Client: The target is a protostome protein containing a small nuclear ribonucleoprotein Prp3 C-terminal domain: MGVHVAVYRVKDLFECASAKFKVEANASQLHMTGTVALHRGCCVVVVEGGPKQHAKYKRLMLHRIKWEEDMVKDADGSDVPNSCSLVWEGTVQQRAFGDMKFKVFAIEKQARAHFQSHRVEQYWDLAYSGAVLSQAD

The starting nanobody is: DVQLVESGGGLVQPGGSLRLSCAASESIIRRHSLAWYRQGPGEQRELVAVITRRGSADYADSVKGRFTISRDNAKNMVYLLMSNLRPEDTAVYYCNRSENSPWGQGTQVTVSS

Folding the sequences together gives this model.
Amino acid sequence: MGVHVAVYRVKDLFECASAKFKVEANASQLHMTGTVALHRGCCVVVVEGGPKQHAKYKRLMLHRIKWEEDMVKDADGSDVPNSCSLVWEGTVQQRAFGDMKFKVFAIEKQARAHFQSHRVEQYWDLAYSGAVLSQAD
Amino acid sequence: DVQLVESGGGLVQPGGSLRLSCAASESIIRRHSLAWYRQGPGEQRELVAVITRRGSADYADSVKGRFTISRDNAKNMVYLLMSNLRPEDTAVYYCNRSENSPWGQGTQVTVSS
């Protein structure tokens, strides 16, 4: 027995009102807990709940939300399509978060500290390392 | 720079209807989802309706069934049709692509008997 967790990396949740609404509303409707960290170039969505809820949430994040319908700014200010990927999923003994809340972090270190205060900084590190490697190429 | 202009607000009696308009540039309306937000006296701004580029709409529970968001790409317009208005719908209404984009002046809707 345990809590199922999924971690998603999203390019931008600052500029996409429809996607942001769906991310929050579906987590609430499925009674999932989690957090959303908003950082320019790397937004992270963490959801916690049962396996059936996660199957529905995965379909939402990877299939129902058409991320590419919204154009967003990359680091150099160019318009690019938005994107989302699943960076980790697994089972843990207890939830790290309460009801999903969106928090904005201007500085990467502050975003990481948010996850660290909940003893799950690895969620941020997995998502952020992939975002950095993608930009470097 | 403000790239979205709201209009159509006014004074209306409870149970009445009003249509708000949002004029946007072609690039904004064709590239982004657009949303209506409102801010009542002494309250925080809240999202009330959102519409995707392809026309899929979602609503806050407080307005579901009473408000309809729509878009007209040929005219570069997004609309909010508000029906069965209540005094608690009194607010300044804003159109924006996101909470982090510059806000326009908004349009005042006042519902009073």
């Amino acid at each position: 027995m345990g809590v199922h967790v999924a971690v998603y990396r999203v390019k931008d949740l600052f500029e996409c009102a429809s996607a942001k609404f769906k991310v929050e509303a579906n987590a609430s409707q499925l009674h999932m807990t989690g957090t959303v960290a908003l950082h320019r170039g790397c937004c992270v969505v963490v959801v916690e709940g049962g396996p059936k809820q996660h199957a529905k949430y995965k379909r939402l994040m990877l299939h129902r939300i058409k991320w590419e319908e919204d154009m967003v700014k990359d680091a150099d200010g160019s318009d690019v399509p938005n994107s989302c990927s699943l960076v980790w999923e697994g089972t843990v003994q207890q939830r790290a978060f309460g009801d999903m809340k969106f928090k904005v972090f201007a500085i990467e270190k502050q975003a990481r500290a948010h996850f660290q205060s909940h003893r799950v900084e690895q969620y941020w590190d997995l998502a952020y390392s992939g975002a950095v490697l993608s930009q470097a190429d | 720079d403000v790239q979205l202009v709201e209009s159509g607000g006014g004074l209306v009696q409870p149970g009445g209807s009003l249509r708000l308009s949002c004029a946007a540039s072609e690039s904004i309306i064709r590239r982004h989802s657009l949303a209506w937000y409102r801010q009542g006296p002494g309250e925080q701004r809240e999202l009330v309706a959102v519409i995707t580029r392809r026309g899929s709409a979602d609503y806050a529970d407080s307005v579901k069934g009473r408000f309809t968001i729509s878009r007209d790409n040929a005219k570069n317009m997004v609309y909010l049709l508000m029906s069965n208005l209540r005094p608690e719908d009194t607010a300044v209404y804003y159109c924006n692509r996101s909470e982090n984009s510059p806000w326009g002046q908004g349009t005042q809707v006042t519902v009073s008997s």

Where does it sit?

Consultant: Numbering each chain sequentially, without an antibody scheme, the nanobody's CDR3 meets the target's Phe14, Glu15 and Lys20. CDR2 lies against helical Ala17, Ser18, Phe21 and Glu69. All structures and binding changes here are computed predictions, not observations.

Client: Does binding improve with serine in place of Thr52 and glycine in place of Arg54, both in CDR2?

Consultant: Yes, predicted binding improves, making this the best design so far. Position 52 still only grazes the target, while Gly54 gives up packing and a salt bridge with the target's Glu69. The contacts don't explain the gain.

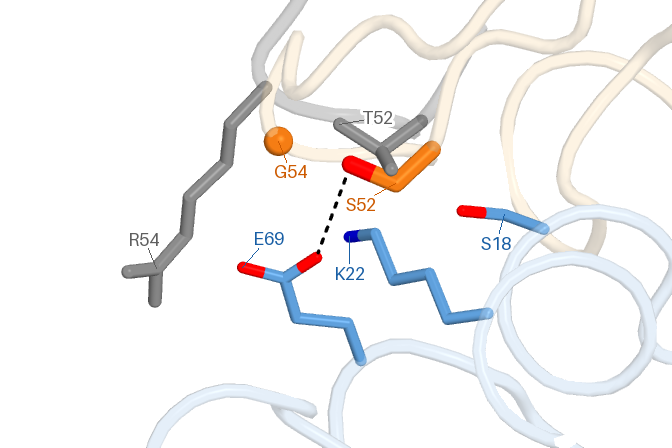
Ser52 and Gly54 near target Ser18, Lys22 and Glu69, with old side chains gray, new ones orange and target residues blue. The close-ups each come from a single predicted structure, whose polar contacts are dashed; the text follows the consensus of the predictions, so the two can differ.

Client: Does tyrosine in place of Glu99, in CDR3, help or spoil binding?

Consultant: It spoils predicted binding badly. Glu99 forms a salt bridge with the target's Lys20, which neutral tyrosine cannot replace. That may be why the model finds no reliable placement for this variant.

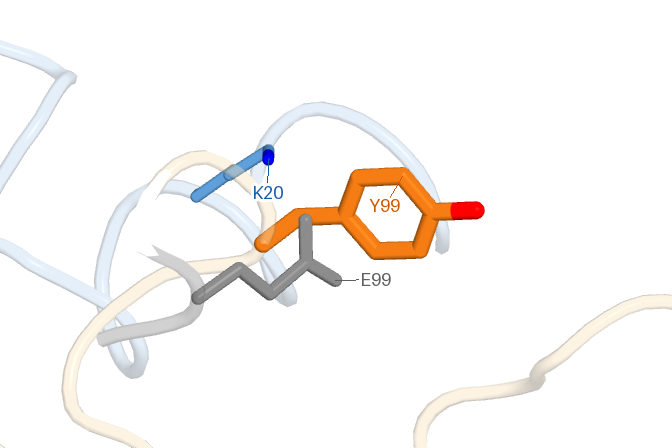
Tyrosine in place of Glu99, with target Lys20.

Client: Is histidine in place of Arg31, in CDR1, with arginine in place of Asp58, in CDR2, an upgrade?

Consultant: No, it's a large predicted downgrade, with no dependable pose. Arg31 pairs with the target's Asp79, though near positive Lys73. Asp58 touches target Phe21 and pairs with Lys22, which arginine might repel. Either mutation could be responsible.

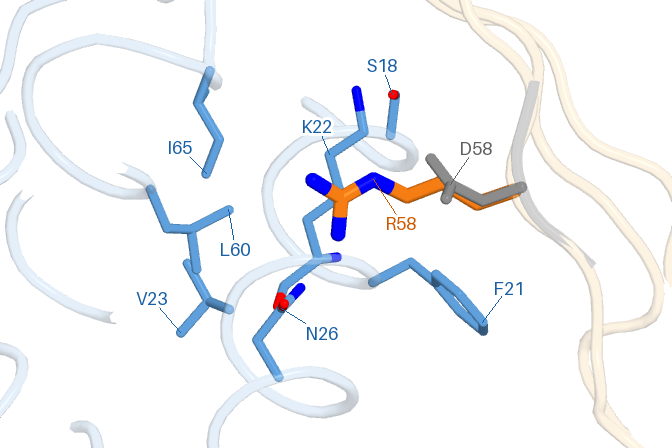
Arginine in place of Asp58, overlaid on the earlier pose near target Phe21 and Lys22.

Client: Does binding improve with tyrosine in place of His32, in CDR1, and isoleucine in place of Asn100, in CDR3?

Consultant: No, predicted binding declines. Position 32 stays at the fringe, and position 100 trades a hydrogen bond to the target's Phe14 backbone for packing against that residue. The binder also loses Ser33's hydrogen bonds to the helix and Asp58's salt bridge.

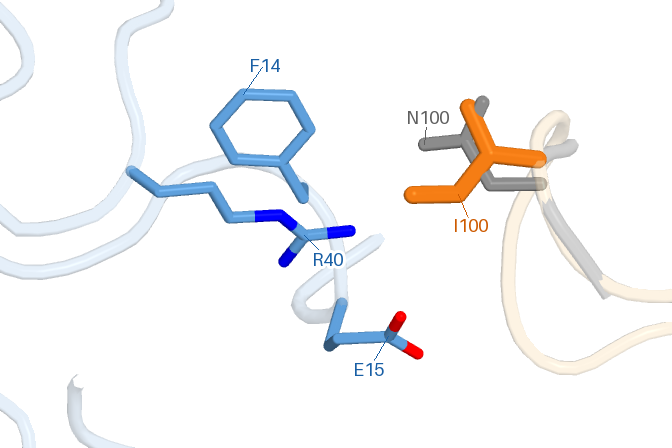
Isoleucine in place of Asn100, near target Phe14, Glu15 and Arg40.

Client: What about aspartate in place of Arg31 and tryptophan in place of Asp58?

Consultant: Expected binding suffers greatly, and the pose is uncertain. Both salt-bridging side chains go, and Asp31 could repel the target's Asp79.

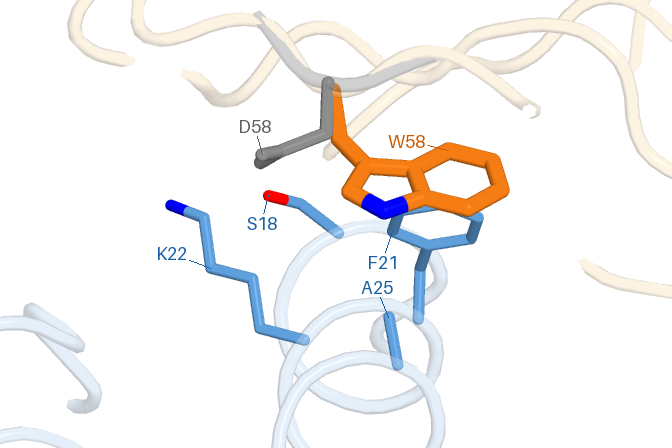
Tryptophan in place of Asp58, overlaid on the earlier pose near target Phe21 and Lys22.

Client: Is glutamine in place of Arg53, in CDR2, with phenylalanine in place of Asp58 an upgrade?

Consultant: No, it's a steep predicted downgrade, without a trustworthy pose. Arg53 packs against the target's Glu69 and hydrogen-bonds to its backbone. Losing Asp58's charge is a recurring suspect, but always alongside another mutation.

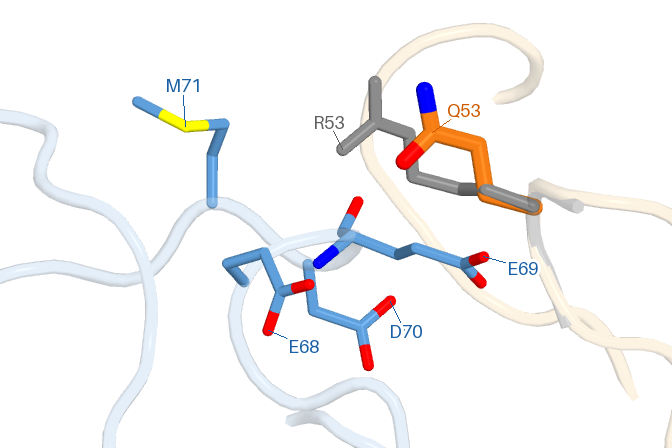
Glutamine in place of Arg53, overlaid on the earlier pose near target Glu69 and Asp70.

Client: Does binding improve with threonine in place of Val50, in CDR2, and lysine in place of Asn100?

Consultant: No, modelled binding drops sharply, and no convincing pose emerges. Val50 rests on the target's Ala17, Ser18 and Phe21, a largely nonpolar patch that may disfavor threonine's hydroxyl. Lys100 might also be repelled by target Lys20.

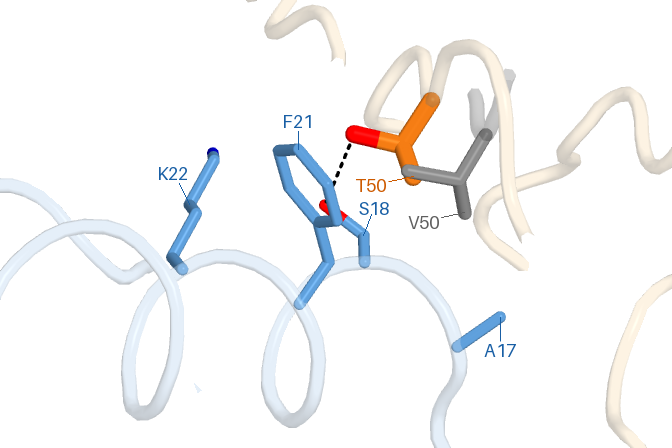
Threonine in place of Val50, near target Ala17, Ser18 and Phe21.

Client: Does lysine in place of Arg53 help or hurt?

Consultant: It seems to do neither in the predictions, so Arg53 stays. Lysine keeps both the packing and the backbone hydrogen bond with the target's Glu69, suggesting arginine's particular head group is unnecessary.

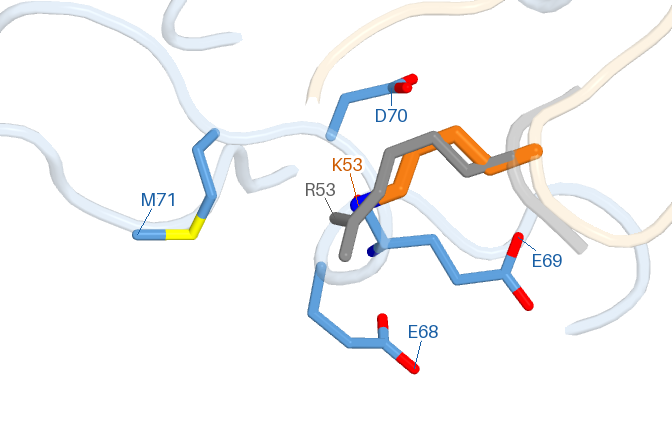
Lysine in place of Arg53, near target Glu69 and Asp70.

Client: Is tyrosine in place of Asn100 an upgrade?

Consultant: Yes, it's a large predicted upgrade, and becomes the best design so far. Asparagine hydrogen-bonds to the target's Phe14 backbone, whereas tyrosine packs against Phe14, Lys20, Leu38 and Val104. Covering this largely hydrophobic surface apparently outweighs losing that bond and another between binder Ser98 and target Glu15.

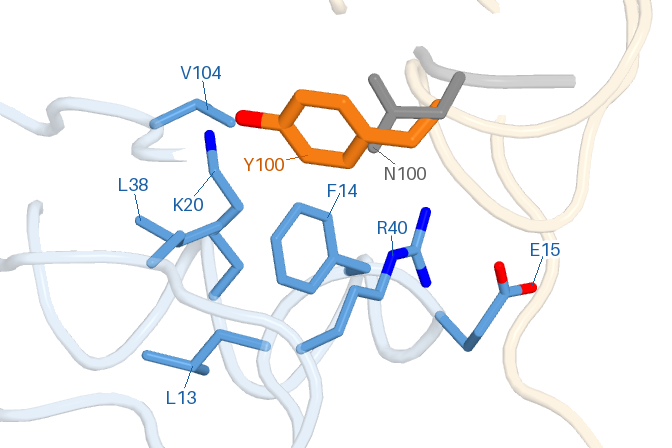
Tyrosine in place of Asn100, among target Phe14, Lys20, Leu38 and Val104.

Client: Does binding improve with tyrosine in place of His32 and leucine in place of Tyr100?

Consultant: No, predicted binding falls heavily, with no reliable pose. Leucine may be too small to span the surface Tyr100 covers. However, Tyr32 appears in the earlier decline too, so it may share the blame.

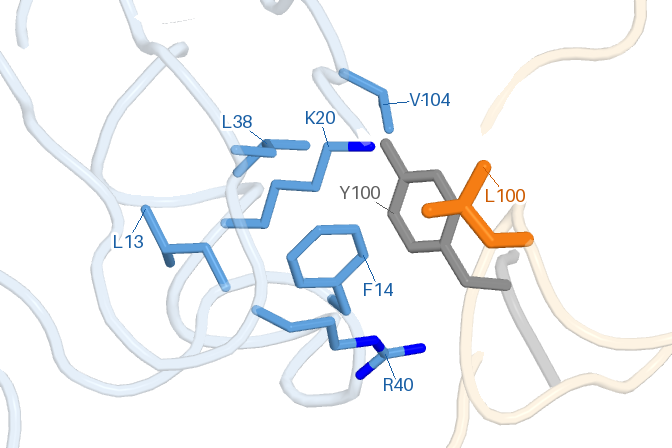
Leucine in place of Tyr100, near target Phe14, Leu38 and Val104.

Client: Does histidine in place of Ser56, in CDR2, with tryptophan in place of Tyr100 help or hurt?

Consultant: Neither, as predicted, so both are left behind. Position 56 just brushes the target's Lys22 either way. Tryptophan keeps tyrosine's partners and reaches target Phe102, while binder Arg31 and His32 gain packing. Another large aromatic seems to fit, without a net benefit.

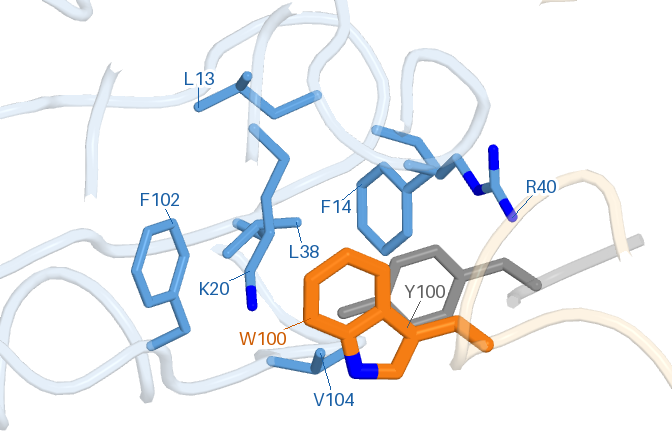
Tryptophan in place of Tyr100, near target Phe14, Leu38, Phe102 and Val104.

Client: Is lysine in place of Arg97, in CDR3, with threonine in place of Tyr100 an upgrade?

Consultant: No, it's a major predicted downgrade. Lys97 preserves the salt bridge to the target's Glu15, so lost aromatic packing is the likelier cause. Thr100 hydrogen-bonds to Glu15 instead, and binder Ser98 shifts its hydrogen bond there from the Phe14 backbone.

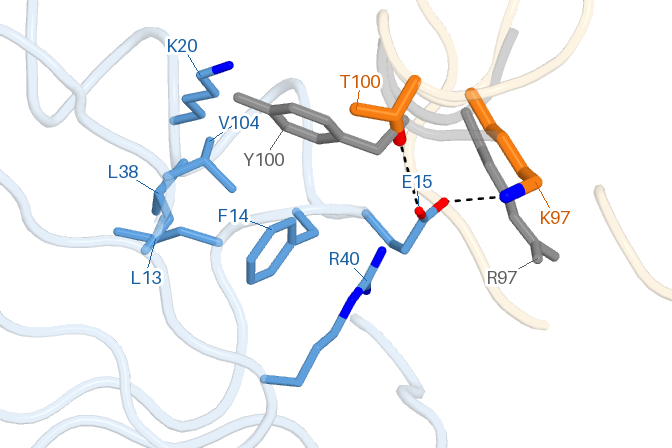
Lys97 and Thr100, near target Phe14, Glu15 and Lys20.

Client: Does binding improve with methionine in place of Arg30, in CDR1, and tyrosine in place of Arg53?

Consultant: Yes, predicted binding improves, and both carry forward. Position 30 has no lasting contact either way. Tyr53 still packs against the target's Glu69, but the hydrogen bond there gives way to a backbone one with Asp70. In CDR1, Arg31 loses its salt bridge to target Asp79, while Ile28 packs against Asp79, and His32 hydrogen-bonds to it and touches target Val72. That closer fit may explain the gain, though neither mutation is isolated.

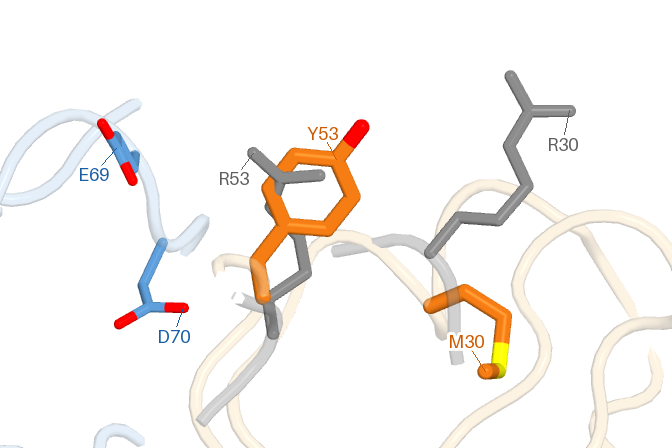
Met30 and Tyr53, with target Glu69 and Asp70.

Client: Does lysine in place of Arg97, on its own, help or hurt?

Consultant: Predicted binding stays about level, so Arg97 remains. In the best design so far, arginine sits near the target's positive Lys73, whereas lysine pairs with Glu15. That looks more favorable, and the contacts don't explain the tie.

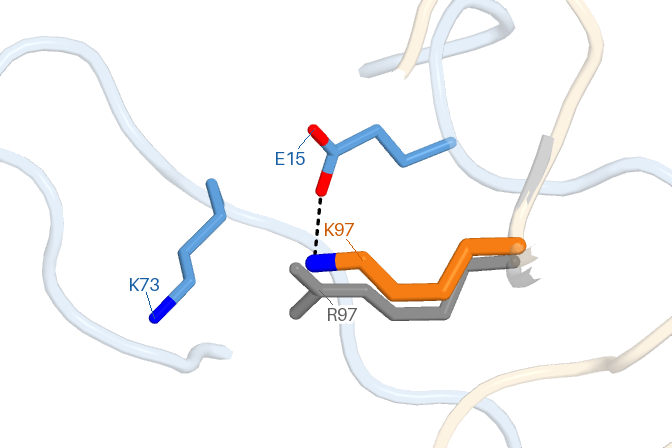
Lysine in place of Arg97, with target Glu15 and Lys73.

Client: Is arginine in place of Ser33, in CDR1, with asparagine in place of Arg97 an upgrade?

Consultant: No, it's a large predicted downgrade. Ser33 hydrogen-bonds to the backbone of target Ala17 and Ser18. Arg33 instead makes salt bridges with target Asp12 and Asp70, among other contacts, while Asn97 has no steady partner. The pose shifts, and the binder loses Leu47's packing with Phe21 and Val50's with Ala17 and Ser18. Arginine's bulk plausibly pushes it off the helix.

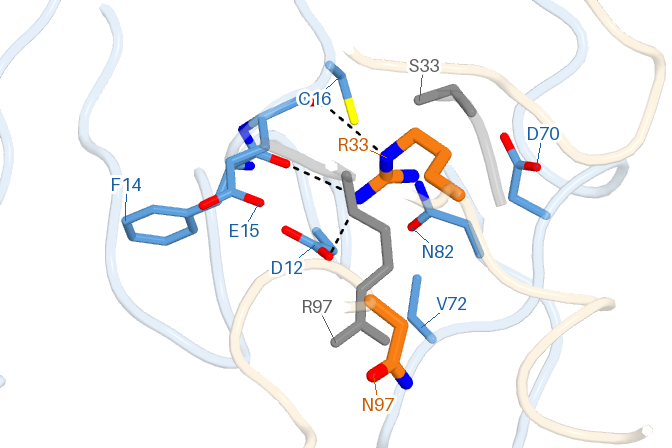
Arg33 and Asn97, near target Asp12, Glu15 and Asp70.

Client: Which design is best overall?

Consultant: The one carrying Met30, Ser52, Tyr53, Gly54 and Tyr100, with a confident modelled interface and far better predicted binding than the start: DVQLVESGGGLVQPGGSLRLSCAASESIIMRHSLAWYRQGPGEQRELVAVISYGGSADYADSVKGRFTISRDNAKNMVYLLMSNLRPEDTAVYYCNRSEYSPWGQGTQVTVSS

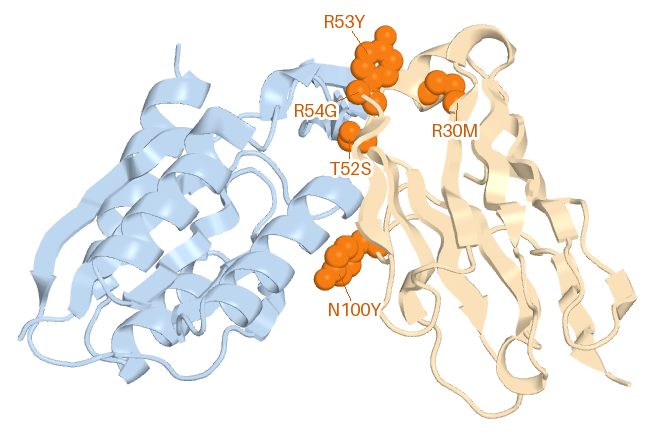
The final complex, with the target pale blue, the binder pale orange and side chains that differ from the start as orange spheres.

Client: What does this target want from a binder?

Consultant: The predictions favor a large aromatic at binder position 100, covering target Phe14, Lys20, Leu38 and Val104. Along the helix, they favor small Ser33 against the backbone, with hydrophobic Val50 and framework Leu47 against Phe21. Acidic Glu99 and Asp58 complement the target's Lys20 and Lys22.

Binder position 53 accepts arginine, lysine or tyrosine against target Glu69, and position 97 takes either arginine or lysine. In CDR1, Ile28, Arg31 and His32 cover target Met71, Val72 and Asp79.

The predictions argue against losing Glu99 and, on evidence from paired mutations, against replacing Asp58, shrinking position 100, making position 50 polar, or putting bulk at 32 or 33. Extra salt bridges appear to be a poor trade for losing contact with the helix.